# Mutating a nanobody against MSS4

The starting design was a nanobody modelled with its CDR2 and CDR3 loops against the guanine nucleotide exchange factor MSS4 from Saccharomycetaceae. All structures and binding effects described here are computed predictions, not experimental findings. Residues are numbered sequentially along each chain, without an antibody numbering scheme.

Target sequence: MRAQCAFPGCHSAIIEITEPRTAQLPPDALESFQLMQRPDSKLGQFVIVDDVWDFDNIGVSKDLPNQSKPIEVSFNWNNKHYSVDRCIKYLICADCDRGPIGVVVHTKENQQLYILSLDSTSSK

Starting nanobody: QVQLVESGGGLVQAGGSLRLSCAASGLVSDIEAVGWFRQAPGKEREFVAAILRGFPPNYADSVKGRFTISRDNSKNTQYLQMNSLKPEDTAVYYCAAIGGGRVLREHNVEYWGQGTQVTVSS

Backbone model:
């Protein structure tokens, strides 16, 4: 199963969805990250990777400005606990530039992670 | 509207080093991802290395630890430092680029250089 762009006329393949890559995030993570949401989608599931080159096809925005408002999102992934420190960039569809469909984050554990929303994409 | 010109190829003995350069000209302000592919005679073109601005570089397994890709944004030039060269590194090396912030793959390359020959003798 593969995440793909949900926008009509695009359907760009983004990344293979595998159990090691998936995580459940808090119910309000999508709003906290300010991501688009497909109609009818409330999965709360995300794909997480620690290397941008794991995506088959992905675009990134310019750097987001620093914000004083904290982002209160924590999750477990690969038997480790992570807390978001800040969002650095959005993830967008590389082919149509639509989104945002995910975020690039710096965590309080001092890692950069790439978090793709499965409520912002479709699957095939 | 973007032109890529490779240089620095040549003949080198196994175990030696070589540095390739790729200068970009034209509407270069939109170029966020650059990289290198190579093609040996009778083989398909294969990925070597790439940079997406702001991210660690990516390398093919066959060159990890031996090759280093870098970029000088002020000169719109990328480099491939090739160390510990082997005869199997013999190929035409192509510079590649794509506009926007995208991970570089052969299928999405927008601009190709003309290629520069690298020959590694035993």
């Amino acid at each position: 199963m593969r995440a793909q762009c949900a926008f009509p006329g695009c359907h760009s393949a983004i990344i293979e969805i595998t159990e090691p890559r998936t995580a459940q995030l808090p119910p309000d993570a999508l709003e906290s990250f300010q991501l688009m949401q497909r109609p009818d989608s409330k999965l709360g599931q995300f794909v997480i990777v620690d290397d941008v080159w794991d995506f088959d096809n992905i675009g990134v925005s310019k750097d987001l400005p620093n914000q004083s408002k904290p982002i209160e999102v924590s999750f477990n992934w690969n038997n480790k606990h992570y807390s978001v420190d800040r969002c650095i960039k959005y993830l967008i569809c590389a082919d149509c530039d639509r989104g945002p469909i995910g975020v690039v984050v710096h965590t309080k554990e001092n890692q950069q992670l790439y978090i793709l929303s499965l409520d912002s994409t479709s699957s095939k | 509207q973007v032109q890529l010109v490779e240089s620095g190829g040549g003949l080198v003995q196994a175990g030696g080093s070589l540095r390739l350069s790729c200068a970009a000209s034209g509407l270069v302000s939109d170029i966020e991802a650059v990289g290198w592919f190579r093609q040996a005679p009778g083989k398909e073109r294969e990925f070597v290395a790439a940079i997406l601005r702001g991210f660690p570089p990516n390398y093919a397994d066959s060159v990890k630890g031996r090759f280093t890709i870098s970029r000088d944004n002020s000169k719109n030039t990328q480099y491939l430092q090739m160390n510990s060269l082997k005869p199997e590194d013999t190929a035409v090396y192509y510079c590649a680029a794509i506009g926007g912030g995208r991970v570089l793959r052969e299928h999405n390359v927008e601009y190709w250089g003309q290629g520069t020959q690298v020959t590694v003798s035993s």

In CDR2, A50, L52 and N58 lay against the target's helical W53, and P56 made a backbone hydrogen bond to it. Nanobody F55 rested on target V52, V60, K89 and Y114.

In CDR3, G101 and V103 paired backbone to backbone with target V60 and I58, respectively, and V103 also leaned on target V52, W53 and I58. Nanobody R102 hydrogen-bonded to the target backbone at A94, and R105 did so at W53 and F55.

Each mutant was compared with the parent sequence, the best design up to that point. All mutations were in the nanobody.

## 1. G101→S

The predictions made G101→S a winner for binding. Serine kept glycine's backbone hydrogen bond to target V60, so the gain may have come from stiffening the loop or from the small polar side chain itself. The mutant became the parent sequence.

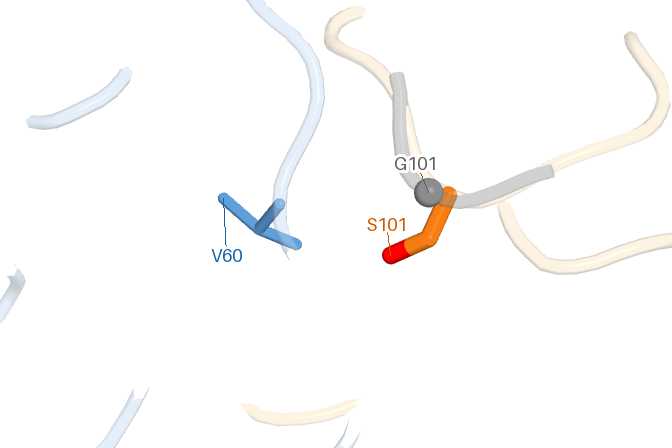
G101→S beside target V60, with the old side chain gray, the new one orange and target residues blue. These views use one predicted model apiece and draw its polar contacts as dashes; the description keeps to bonds found in a majority of the models.

## 2. A50→P/L104→G

A50→P/L104→G was expected to lower affinity sharply. Both original residues touched target W53, L104 only lightly, and the mutant could not be placed reliably. Proline may have distorted the backbone, or glycine loosened CDR3. The pair was discarded.

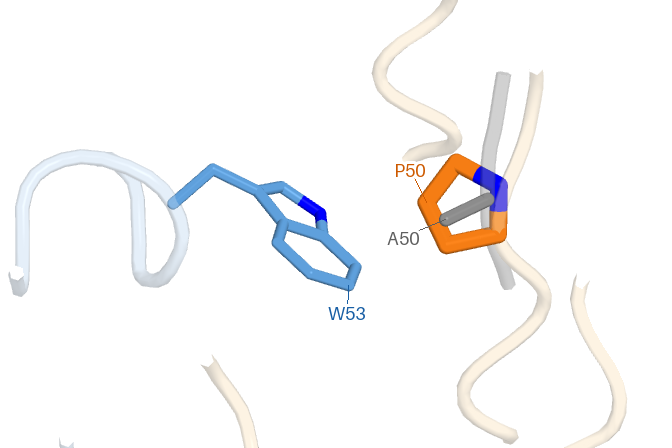
A50→P with target W53.

## 3. P56→W

With P56→W, the modelled association deteriorated badly, leaving no dependable pose. Proline had made a backbone hydrogen bond to target W53, and its ring probably held CDR2 in a shape that bulky tryptophan could not maintain. Proline stayed.

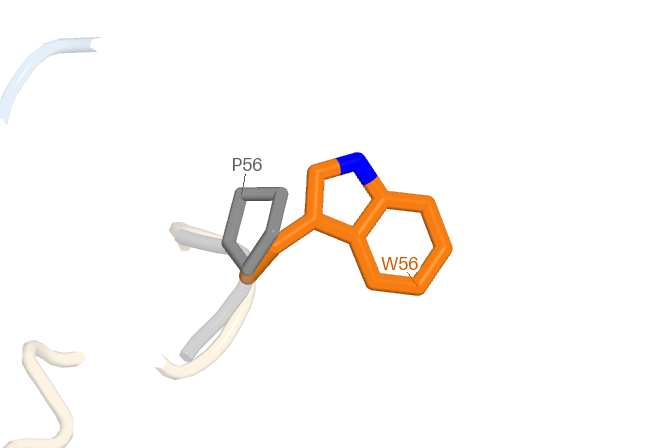
P56→W, with no target residue close enough to be drawn.

## 4. S101→A

For the S101→A mutant, the predicted strength of binding shrank. The backbone bond to target V60 survived, so the contacts did not explain the loss. Since alanine is serine without its hydroxyl, that group apparently mattered, and serine was kept.

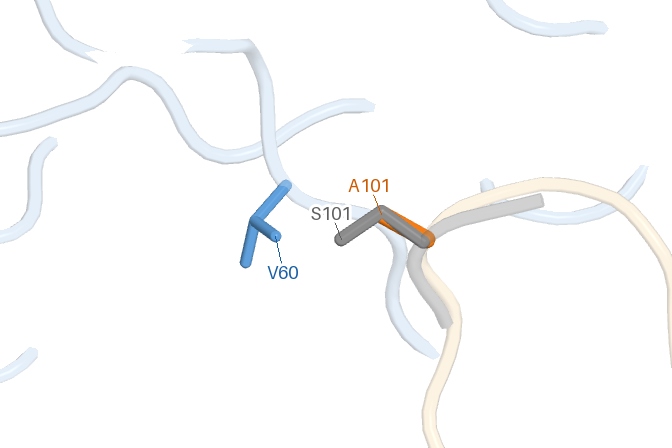
S101→A next to target V60.

## 5. S101→D

S101→D seemed to hurt predicted binding severely. Where serine had paired with the backbone of target V60, aspartate gave no credible complex. A charge is costly to shield from water and probably suited this spot beside a valine poorly. The parent sequence stood.

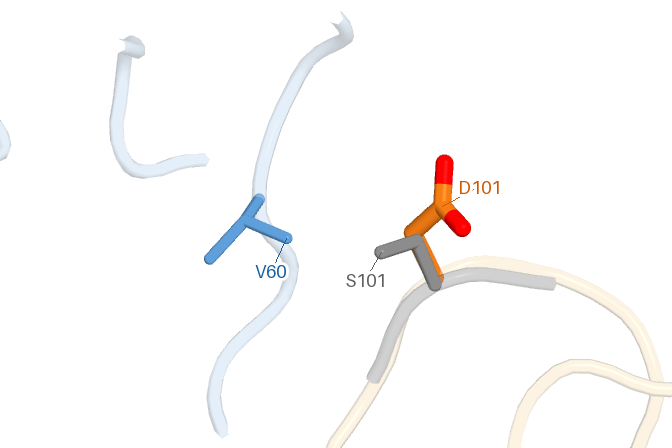
S101→D and target V60.

## 6. L52→F/L104→W

The predictions marked L52→F/L104→W as a heavy loser for binding. L52 had rested against target W53 while L104 grazed it, and with both enlarged the binding geometry became uncertain. Either aromatic ring may have crowded the site, and neither was retained.

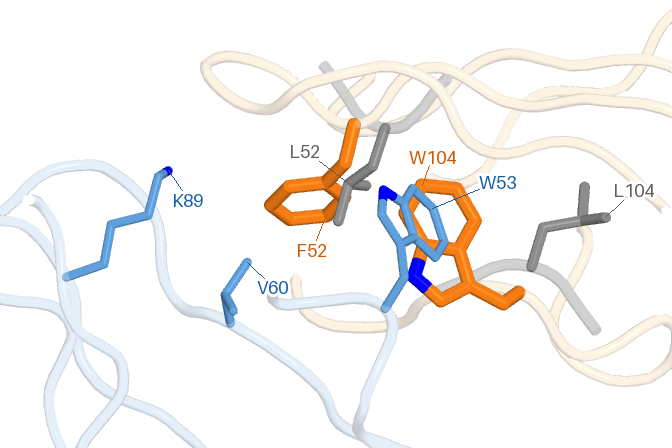
L52→F/L104→W with target W53, V60 and K89.

## 7. A33→S

A33→S was expected to raise affinity. Alanine at this CDR1 position had no lasting target contact, whereas serine just reached target W53. So faint a contact explained little, although the hydroxyl may have improved the local fit. The mutation was carried forward.

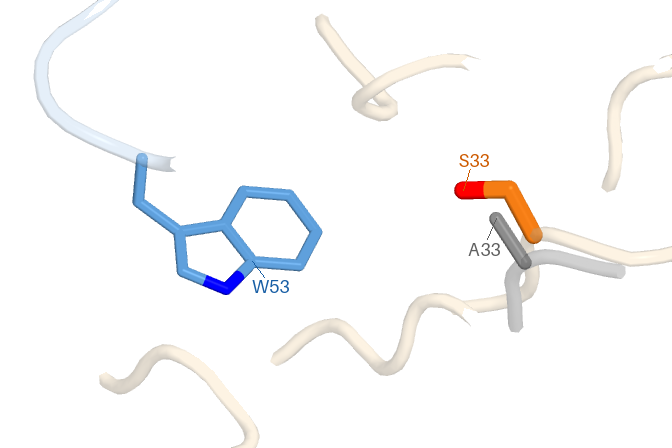
A33→S near target W53.

## 8. E32→D/V103→L/E110→D

With E32→D/V103→L/E110→D, the computed association deteriorated greatly, and no reliable pose emerged. V103 had nestled among target V52, W53, N57 and I58, while neither glutamate had a steady contact. This mutant alone could not show which mutation was responsible, and it was dropped.

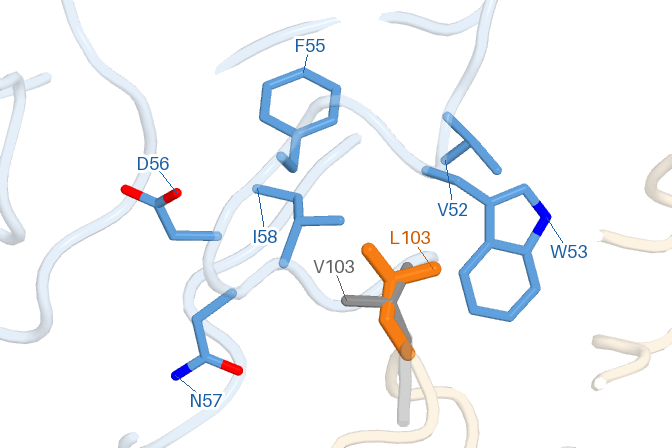
V103→L among target V52, W53, F55, D56, N57 and I58.

## 9. V103→L/N108→R

For V103→L/N108→R, the predicted strength of binding grew. Leucine kept the backbone bond to target I58 and the contacts with V52, W53 and I58, while trading target N57 for F55. Nanobody N108 had only brushed target N57, but the longer, positively charged arginine lay against it and formed a salt bridge with target D95.

Elsewhere, nanobody R105 gained a hydrogen bond to the backbone of target D56, and nanobody L52 eased away from target W53. Fuller hydrophobic packing and the new charge pair were both plausible causes of the gain. This mutant became the parent sequence.

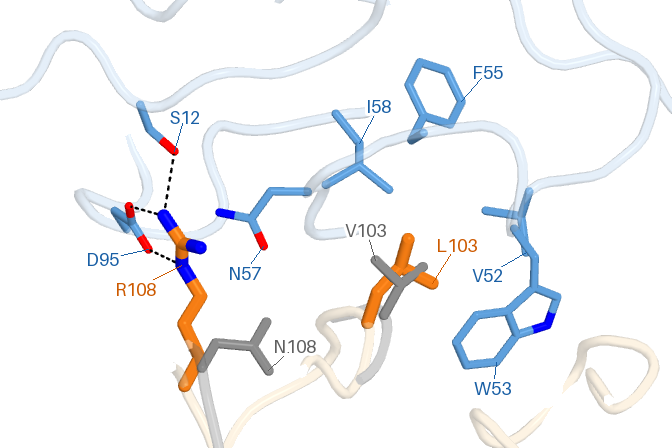
V103→L/N108→R with target S12, V52, W53, F55, N57, I58 and D95.

## 10. N58→R/S101→G

N58→R/S101→G seemed to hurt predicted binding. Arginine kept asparagine's contact with target W53 and added a salt bridge to target D51, while nanobody R108 gained a hydrogen bond to target N57. Glycine preserved the backbone bond to target V60 but lost the packing that serine by then made against it.

Serine's earlier advantage over glycine made the reversion the likelier cause, although the arginine's own effect remained unknown. Neither mutation was kept.

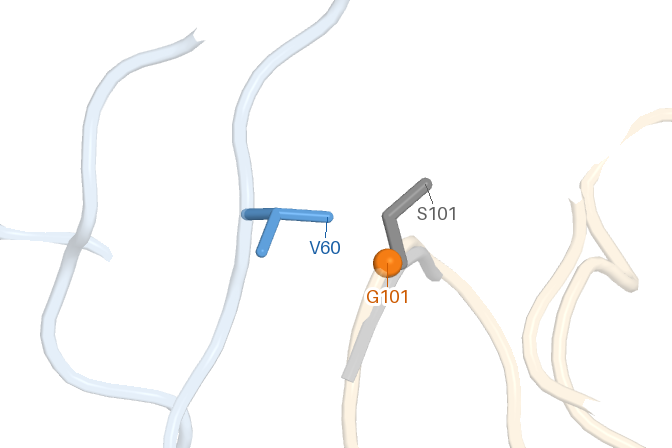
S101→G beside target V60.

## 11. L103→D/R108→K

In the predictions, L103→D/R108→K was a loser for binding by a wide margin, with no trustworthy complex. Aspartate put a charge where leucine had met the hydrophobic target residues V52, W53, F55 and I58. Lysine kept the charge that had paired with target D95 but changed its reach and shape. The aspartate was probably the greater burden, and the pair was rejected.

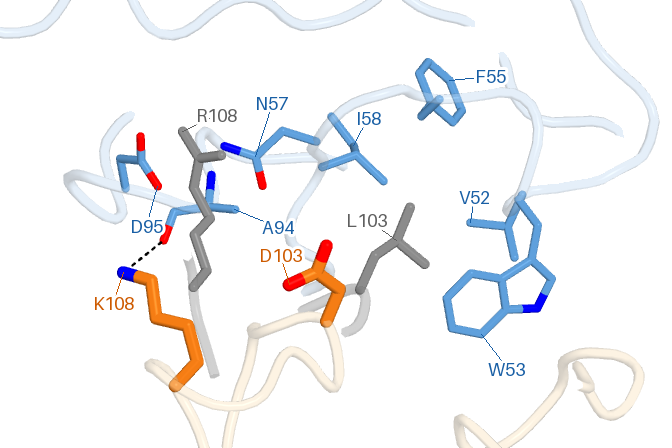
L103→D/R108→K with target V52, W53, F55, N57, I58, A94 and D95.

## 12. A50→Y/L52→M

A50→Y/L52→M was expected to lower affinity steeply. A50 had sat against target W53, which L52 now only skimmed, and the mutant found no convincing pose. Tyrosine may have been too large for alanine's space, though methionine could have contributed. The parent sequence was unchanged.

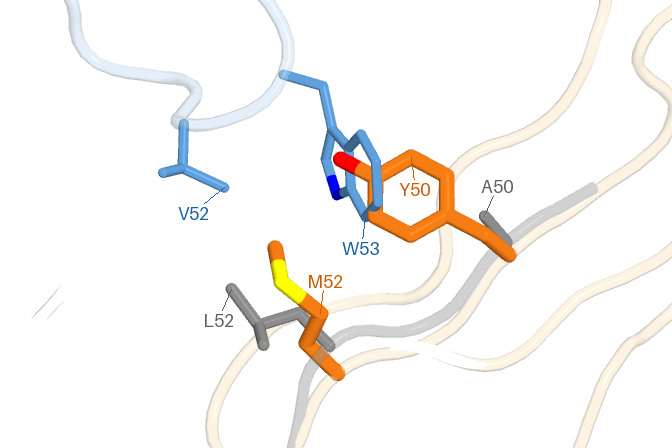
A50→Y/L52→M laid onto the earlier design's pose, with target V52 and W53.

## 13. R53→E

With R53→E, the modelled association seemed to hold. Neither side chain at this nanobody position made a sustained target contact, which probably explained why reversing the charge mattered so little. The mutant did not replace the parent sequence.

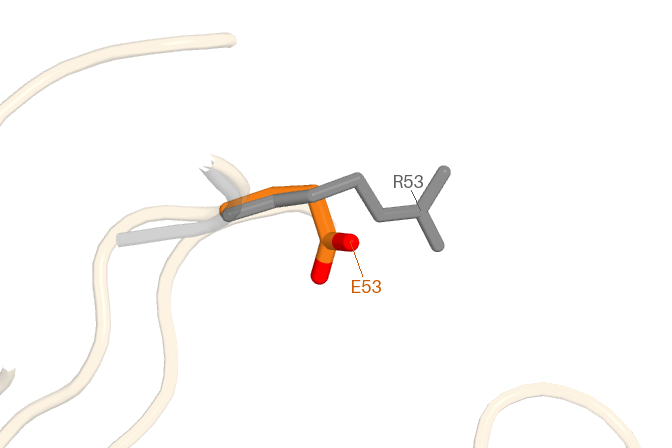
R53→E, with no target residue near enough to show.

## 14. E110→D

For the E110→D mutant, the predicted strength of binding shrank markedly. Neither residue engaged the target steadily, so the contacts offered no explanation. Glutamate's extra length may have helped support CDR3, and it was retained. The result also made E110→D a likely culprit in mutant 8.

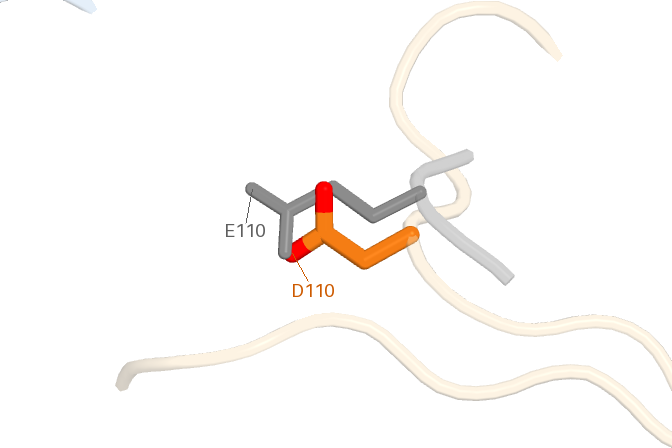
E110→D, with no target residue within drawing range.

## 15. R53→E/G99→R/H107→Y

R53→E/G99→R/H107→Y seemed to help predicted binding. Nanobody positions 53 and 99 had no persistent target contact before or after. Histidine 107 had none either, but the longer tyrosine, with its hydroxyl-bearing ring, lay against target D95 and hydrogen-bonded to it and to target N57.

Nanobody L103 gained packing with target N57 and R108 gained a hydrogen bond to it, while R105 lost its bond to the backbone of target W53. The contacts pointed to tyrosine, but an indirect effect of the other mutations could not be excluded. All three entered the parent sequence.

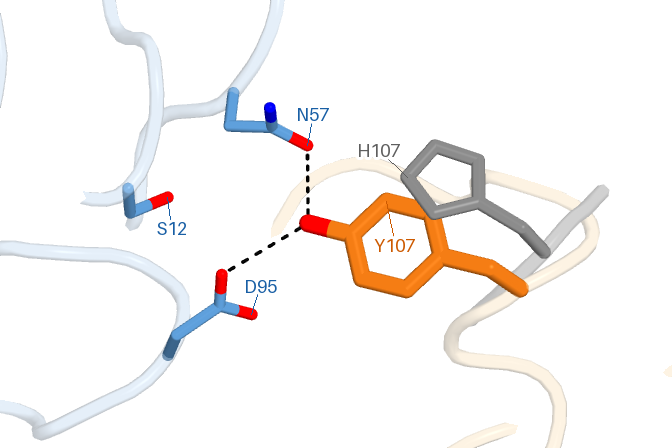
H107→Y with target S12, N57 and D95.

## 16. E32→D

The predictions left E32→D neutral for binding. Neither acidic side chain held a contact with the target, and the shortening was tolerated, further implicating E110→D in mutant 8. The mutation was not adopted.

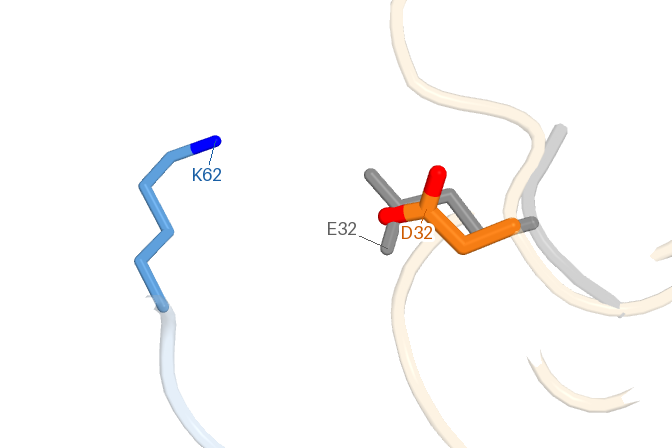
E32→D with target K62.

## The resulting design

The best design was mutant 15, which differed from the start by A33→S/R53→E/G99→R/G101→S/V103→L/H107→Y/N108→R. It was predicted to bind far better than the starting nanobody, with a confidently modelled interface.

Final nanobody: QVQLVESGGGLVQAGGSLRLSCAASGLVSDIESVGWFRQAPGKEREFVAAILEGFPPNYADSVKGRFTISRDNSKNTQYLQMNSLKPEDTAVYYCAAIRGSRLLREYRVEYWGQGTQVTVSS

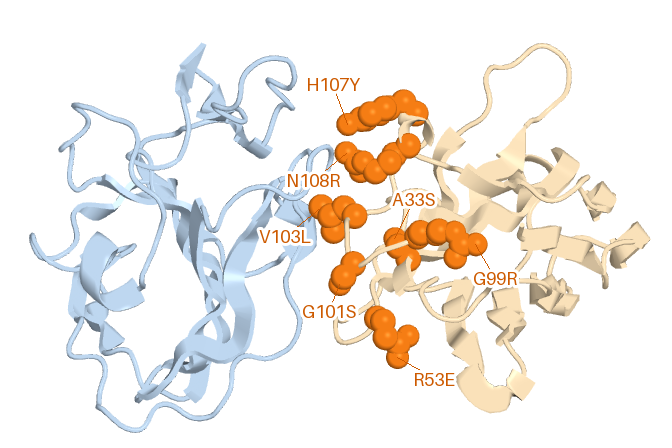
The final complex, with the target pale blue, the nanobody pale orange and the side chains that differ from the start as orange spheres.

## What the target wants

The predictions favored CDR3 backbone pairing with target I58 and V60, with serine at nanobody position 101 and a branched hydrophobic residue at 103, leucine in the best design. In CDR2, nanobody A50, P56 and N58 met target W53, while the aromatic F55 covered target V52, V60, K89 and Y114.

Along the target's polar loops, the favored design offered hydrogen-bond donors and positive charge. Nanobody Y107 and R108 engaged target N57 and D95, R102 met target A94 and formed a salt bridge with D97, and R105 bonded to the target backbone at F55 and D56.

The predictions argued against glycine, alanine and especially aspartate at nanobody position 101, tryptophan at 56, and shortening E110 despite its lack of a steady contact. Bulky or backbone-altering replacements around target W53, and aspartate at nanobody position 103, also looked unfavorable, although these were tested only in combination.